# Designing a minibinder against a DUF7668 domain-containing protein

This site on a DUF7668 domain-containing protein from Gammaproteobacteria poses a mixed chemical problem. Its strands and loops present tyrosine rings and aliphatic side chains beside several carboxylates, so a binder has to cover nonpolar surface without stranding charged groups. All structures and binding effects described here are computational predictions, not measurements.

Target sequence: MNSEIKLLLKNLVLLIVGSRYAEIVNRGENGRLSASEMEDAINDYPGVITIPPDTAYDTAYVYDIYDNNTEARKIEFDLWYDDEVSDLTLSVDVHKDEKGDFVITIDDIHVL

Starting binder, 73 residues: SEREAFEDLMDQIEELIYLVRERGMPPEHARRKVKFMLRRLPALSPEHQAIARRKIEEYERAIREAEEEEARR

Computed backbone of the complex, before any changes:
Amino acid sequence: MNSEIKLLLKNLVLLIVGSRYAEIVNRGENGRLSASEMEDAINDYPGVITIPPDTAYDTAYVYDIYDNNTEARKIEFDLWYDDEVSDLTLSVDVHKDEKGDFVITIDDIHVL
Amino acid sequence: SEREAFEDLMDQIEELIYLVRERGMPPEHARRKVKFMLRRLPALSPEHQAIARRKIEEYERAIREAEEEEARR
């Protein structure tokens, strides 16, 4: 995983763990989910969400959204509850904007 | 409802089979999901448990096929 993308993902996950859903929206990273939809997804899952170990980010599953397009990727990252990996998965899209900077947005938070 | 839990589980497994077969999900990652699928079975009717177990077997076959493909590379 590209180090810039890993940093974006880690920062987004830390905001989720800290329940800072309004910040995610203010950063334009919430995608199709509202702050309340993110909150509900996290709180409806049993247990207490916890900060993943750094090594968890190396196991995130990355694939291209469009078979011949290398600029857009999807990342499936399993969130952690009670200091253990869960099947509640953060699905995000990553692409480059017109300035060439990576942008991350949430597609879904769901059991996968 | 029990019907919704069953339908959600079937949809989850189908999406994971697609990711394993078509989108290169690593077999180690895929294997980790099986325990969560099994944990969802007790809430289902016996009939739906039987159907779900067959679907989990299909998922495990997809994983084994992906492992065999990796070994040939």

In the starting model, the binder's helix 1 and the following loop lie against target Tyr61, Tyr63 and the chain-terminal Leu112. Helix 2 faces target Asp78 and the loop from Val85 to Asp87. Each variant mutates the current lead, initially this starting binder, and is compared with it.

Variant 1. With E15W, L19A, M25I and F36I in place, predicted binding is much weaker. The binder's Leu19 and Met25 normally cover target Tyr61, Glu15 touches target Leu112, and Phe36 rests on target Ser86 and Asp87. Shrinking positions 19 and 36 may leave gaps, but the variant cannot be placed reliably, so its new contacts are unknown.

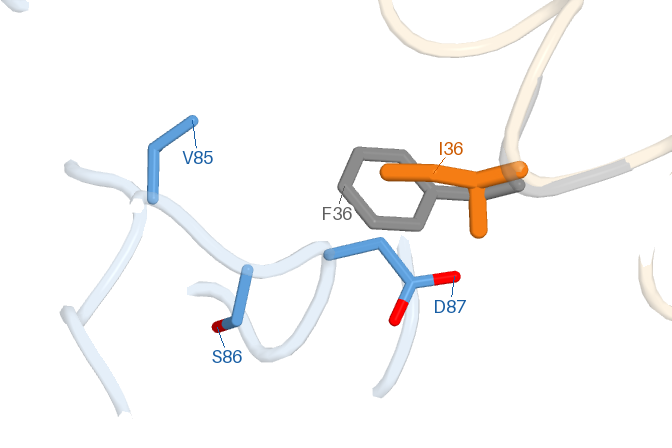
F36I overlaid on the lead's pose near target Val85, Ser86 and Asp87, with the old side chain gray, the new one orange and target residues blue. Only one of the repeated predictions is pictured each time, with dashes for its possible hydrogen bonds; the text counts only contacts that most of the models share.

Variant 2. The combination E15R, P26Y, R32Y and F36V is predicted to weaken binding sharply. It removes the salt bridge from binder Arg32 to target Asp78, alters the loop proline that touches target Tyr61, and again shortens Phe36. With no dependable model, the loss cannot be divided among them.

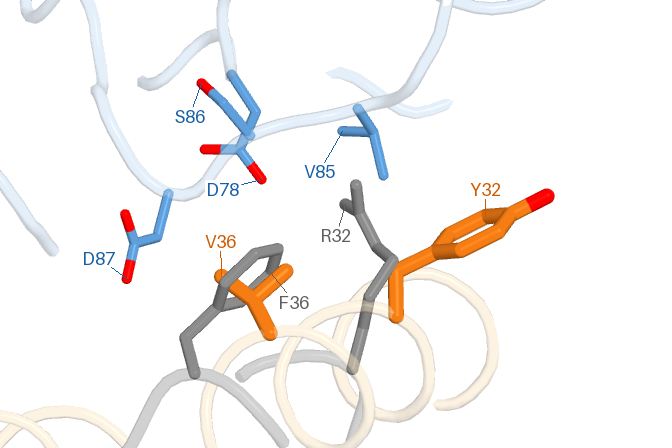
F36V and R32Y near target Asp78, Val85, Ser86 and Asp87.

Variant 3. Q12Y, E15D, L19V and R32K together bring a large computed loss. In the lead, Gln12 and Glu15 of helix 1 flank target Leu112. Aspartate and valine resemble the residues they replace but are shorter, so reach may matter, although the new arrangement is unresolved.

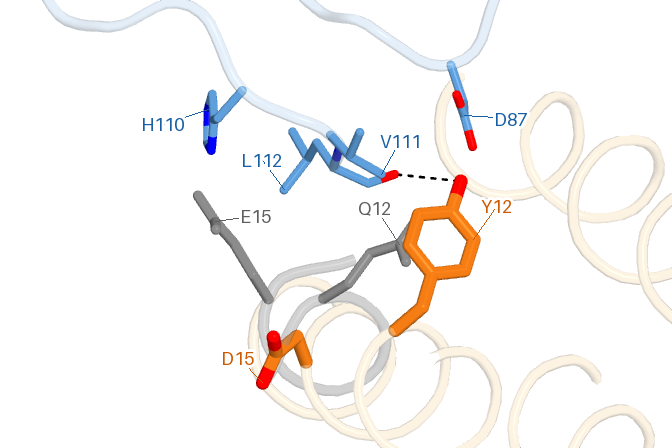
Q12Y and E15D near target Val111 and Leu112.

Variant 4. In terms of predicted binding, L19I, R23I, P26M and K33R are a long step backward. Binder Arg23 had lain against target Tyr63 and paired with target Asp67, while Lys33 had bonded to target Asp78, Thr89 and the Leu112 backbone. Arginine keeps the charge at 33 but may fit that network poorly; no trustworthy pose is available to check.

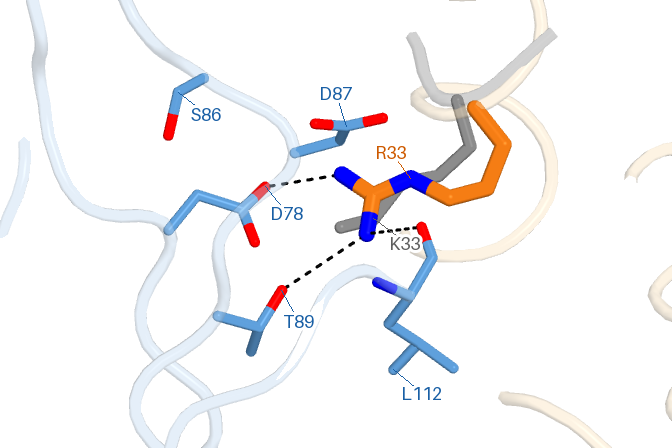
K33R near target Asp78, Thr89 and Leu112.

Variant 5. Introduced into the binder, L19M, R23L, F36R and A43S give a severely compromised modelled affinity. Ala43 has no lasting contact, whereas the other mutations alter the cover over the target's tyrosines and its Ser86–Asp87 loop. Arginine might seem suited to that acidic loop, yet this combination finds no settled placement.

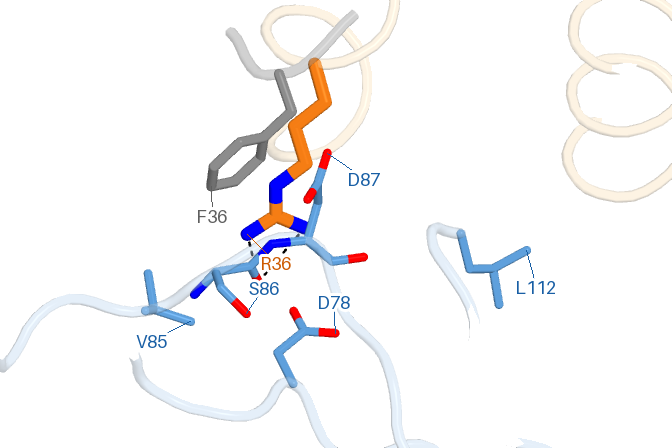
F36R near target Val85, Ser86 and Asp87.

Variant 6. The predicted effect of R23S, P26I, R32Q and K33M is strongly negative. The binder gives up its charged partners for target Asp67 and Asp78 at once, and methionine cannot replace lysine's hydrogen bonds. Unpartnered carboxylates are a plausible cause, though the bound geometry is uncertain.

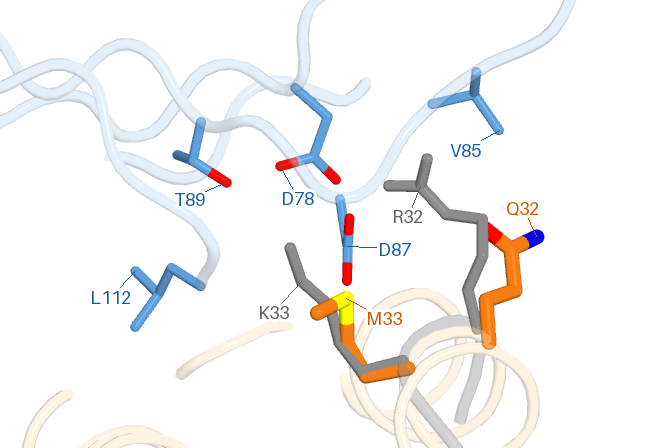
K33M and R32Q overlaid on the lead's pose near target Asp78, Val85, Thr89 and Leu112.

Variant 7. With E15Q, L19K and G24A in place, computed binding is far weaker. Lysine puts a charge where Leu19 had met target Tyr61 and Tyr63, and alanine restricts the loop at Gly24, which only grazes target Tyr61. Either could be costly, but the model is too uncertain to say.

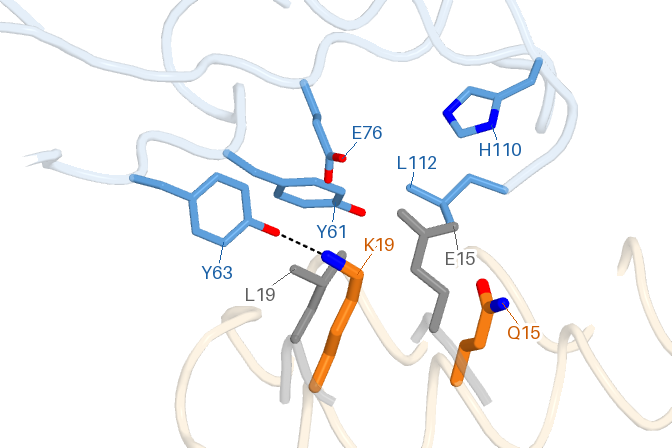
L19K and E15Q near target Tyr61, Tyr63, Glu76 and Leu112.

Variant 8. Q12L with L16Y is predicted to weaken binding greatly. Both original helix 1 residues touch target Leu112, and no reliable complex emerges once they are replaced. Tyrosine may crowd that leucine, or Gln12's polar group may be missed.

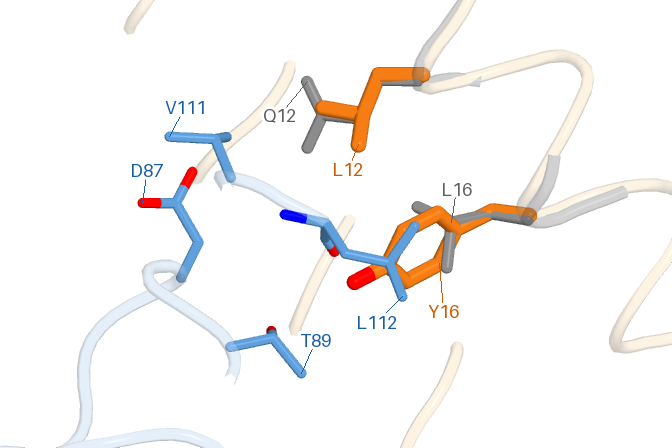
Q12L and L16Y overlaid on the lead's pose near target Val111 and Leu112.

Variant 9. E15Y, L19F, H29Y and F36Q produce a heavy predicted loss. Binder His29, in helix 2, had only brushed target Thr59, Tyr61 and Asp78. The variant adds aromatic bulk there and on helix 1 while removing the ring at 36, which may spoil the fit; its position on the target is undetermined.

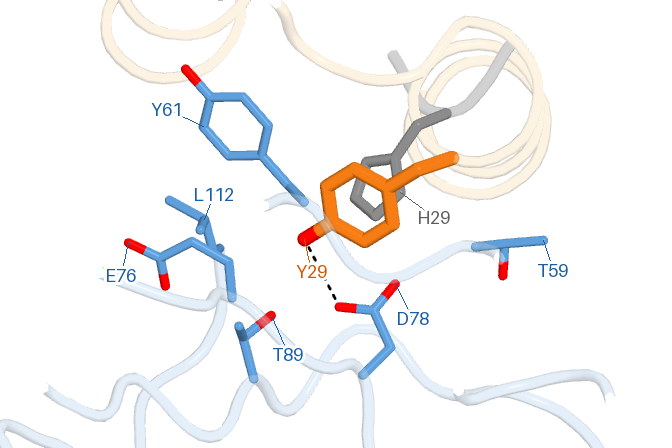
H29Y near target Thr59, Tyr61 and Asp78.

Variant 10. For computed binding, L16D, R32M and R40L are a major setback. Aspartate replaces a nonpolar neighbor of target Leu112, and the binder's salt bridges from Arg32 to target Asp78 and Arg40 to target Asp87 become impossible. A more negative binder probably suits this acidic site badly, though no credible pose shows how.

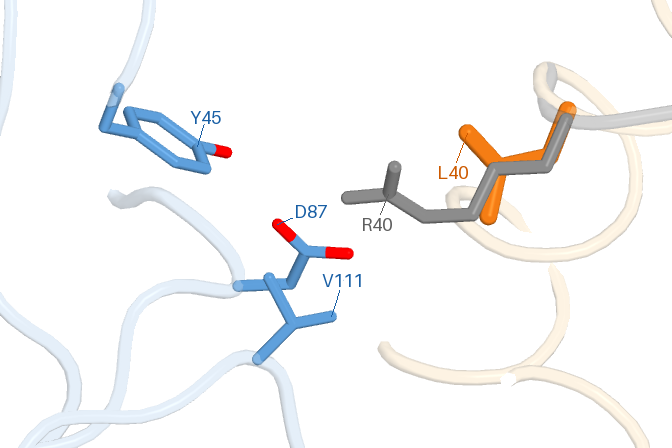
R40L overlaid on the lead's pose near target Tyr45, Asp87 and Val111.

Variant 11. Introducing H29L and R32Q improves the predicted affinity. Leu29 settles against target Tyr61, which histidine had only skimmed. Gln32 gives up arginine's contacts with target Asp78 and Val85, and binder Glu15 ends up near the like-charged target Glu76. Better nonpolar cover of Tyr61 may outweigh these costs, although neither mutation is tested alone. The Arg32 salt bridge is evidently dispensable here, and this variant becomes the current lead.

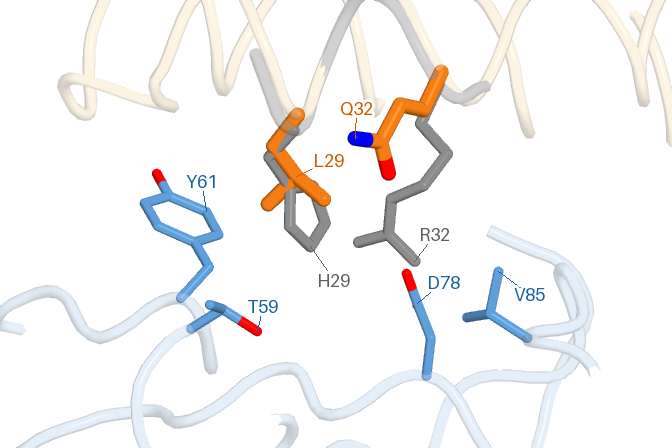
H29L and R32Q near target Thr59, Tyr61, Asp78 and Val85.

Variant 12. The modelled effect of R23Y, L29M, K33H and M37K on binding is positive. Tyr23 keeps the contact with target Tyr63 and extends it to Ile65, while Met29 stays against target Tyr61. His33 trades lysine's salt bridge for a hydrogen bond to target Asp78, still bonds to the target's Leu112 backbone and also touches Asp87. Lys37, where methionine had no steady partner, forms a salt bridge with target Asp87 and a hydrogen bond to the Leu112 backbone.

Elsewhere, binder Leu19 reaches target Leu112, Glu15 no longer sits close to target Glu76, and Arg40 loses contact with target Val111. Broader nonpolar contact and a well-placed charge plausibly share the credit. All four mutations carry forward.

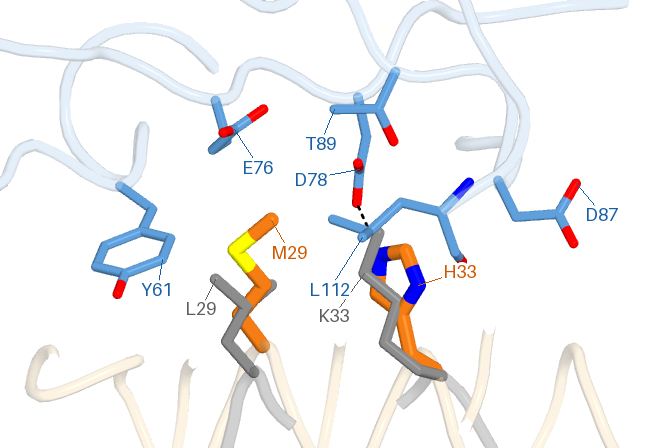
K33H and L29M near target Tyr61, Asp78, Asp87 and Leu112.

Variant 13. With L16Y, Y23I, G24I and R40W in place, predicted binding is much weaker than for the current lead. The binder loses its ring against target Tyr63 and Ile65, its flexible loop glycine and Arg40's pairing with target Asp87. The pose is unreliable, and L16Y, seen also in variant 8, is only one suspect.

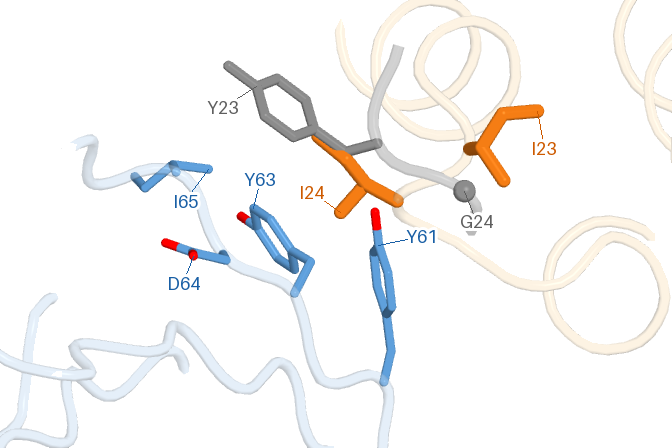
Y23I and G24I overlaid on the lead's pose near target Tyr61, Tyr63 and Ile65.

Variant 14. V20L, E22R and P42A are predicted to strengthen binding. None of the original residues contacts the target steadily, and among the replacements only Leu20 so much as grazes target Tyr61. The binder's backbone hydrogen bonding to Tyr61 shifts from Tyr23 and Met25 to Gly24. These contacts do not clearly explain the gain; removing a proline from helix 2 or adding positive charge could help indirectly. This variant becomes the current lead.

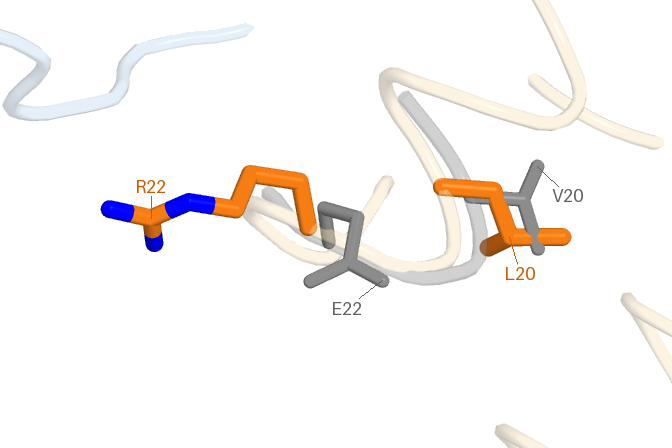
E22R and V20L, with no target residue close enough to be drawn.

Variant 15. Q12H, E15K, L19F and K37A cause a steep drop in computed binding. In the lead, all four positions touch target Leu112, and Leu19 also spans target Tyr61 and Tyr63. Alanine removes Lys37's bridge to target Asp87, and phenylalanine may fit poorly at 19, but the new contacts cannot be established.

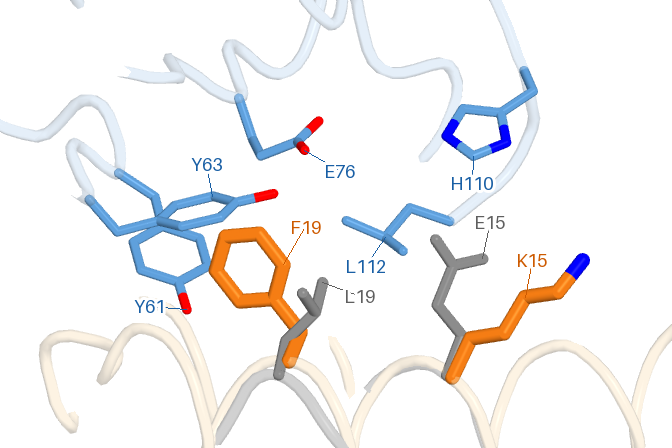
L19F and E15K overlaid on the lead's pose near target Tyr61, Tyr63, Glu76 and Leu112.

Variant 16. In predicted binding, L16H with Y23D falls far behind the current lead. His16 still touches target Leu112 and adds a hydrogen bond to its backbone, but Asp23 loses tyrosine's contacts with target Tyr63 and Ile65. Binder Gln12 also lets go of target Val111, Glu15 leaves target Leu112, and Leu19 loses its backbone bond to target Tyr61. The added bond apparently cannot offset this loosening along helix 1.

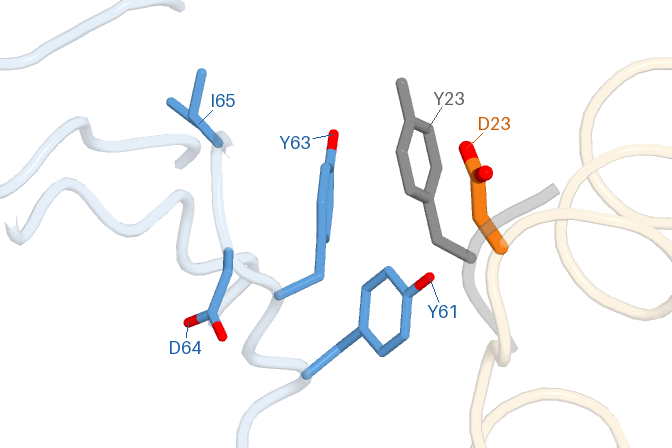
Y23D near target Tyr61, Tyr63 and Ile65.

Variant 17. Introducing E15R, L19P, M29D and R40E badly compromises the modelled affinity. Proline may distort helix 1, aspartate replaces nonpolar cover on target Tyr61, and glutamate reverses the charge that paired with target Asp87. These remain inferences, since no convincing complex is found.

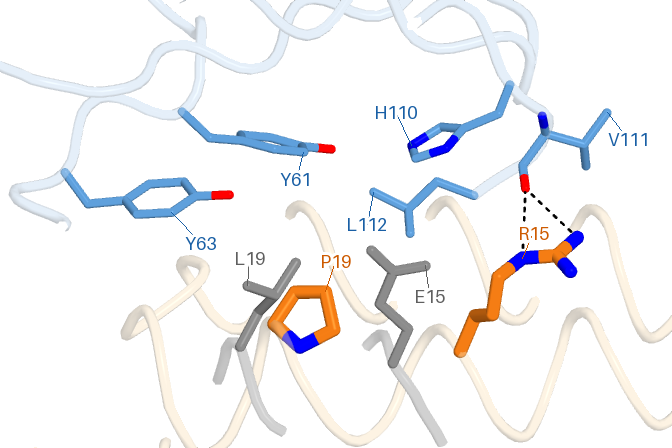
L19P and E15R near target Tyr61, Tyr63 and Leu112.

Variant 18. The computed effect of E15Q, L16E, M29I and R40E is strongly negative. Isoleucine keeps position 29 nonpolar, but the new glutamates occupy positions that faced target Leu112 and Asp87. Burial of charge and repulsion are plausible penalties, though the placement is again uncertain.

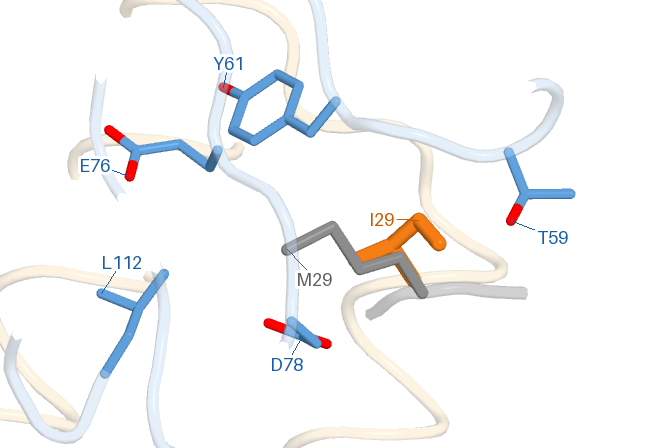
M29I overlaid on the lead's pose near target Thr59, Tyr61 and Asp78.

The best design overall is variant 14, which has a confidently modelled interface and is predicted to bind far better than the start. It carries V20L, E22R, R23Y, H29M, R32Q, K33H, M37K and P42A.

Final binder: SEREAFEDLMDQIEELIYLLRRYGMPPEMARQHVKFKLRRLAALSPEHQAIARRKIEEYERAIREAEEEEARR

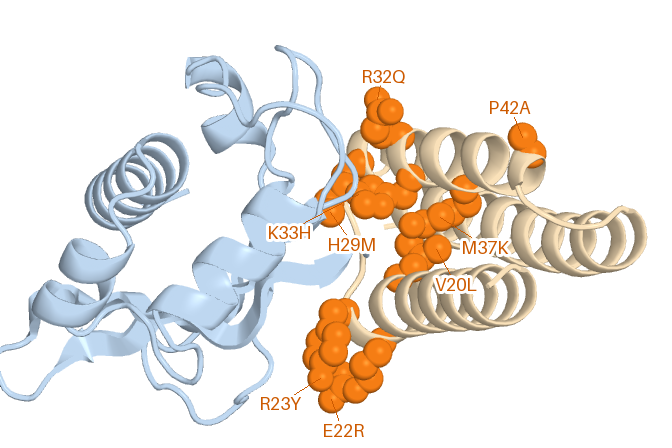
The final complex, with the target pale blue, the binder pale orange and side chains that differ from the start as orange spheres.

The predictions favor continuous nonpolar cover over target Tyr61, Tyr63 and Ile65. The binder supplies this with Leu19, Tyr23, Met25, Pro26 and leucine or methionine at 29, while the backbones of Leu19 and Gly24 hydrogen-bond to Tyr61. Binder Gln12, Glu15 and Leu16 gather around target Leu112, and Phe36 covers the target's Val85–Asp87 loop. For the polar part of the site, the models favor a hydrogen-bonding residue such as His33 between target Asp78 and the Leu112 backbone, with positively charged Lys37 and Arg40 at target Asp87. Position 32 needs no charge.

The predictions argue against acidic residues at binder positions 16, 23, 29 and 40, and for leaving Leu16, Leu19, Phe36 and Arg40 in place. Every variant that changes one of those four is predicted to bind far worse, but each also carries other mutations, so none is shown to be essential on its own.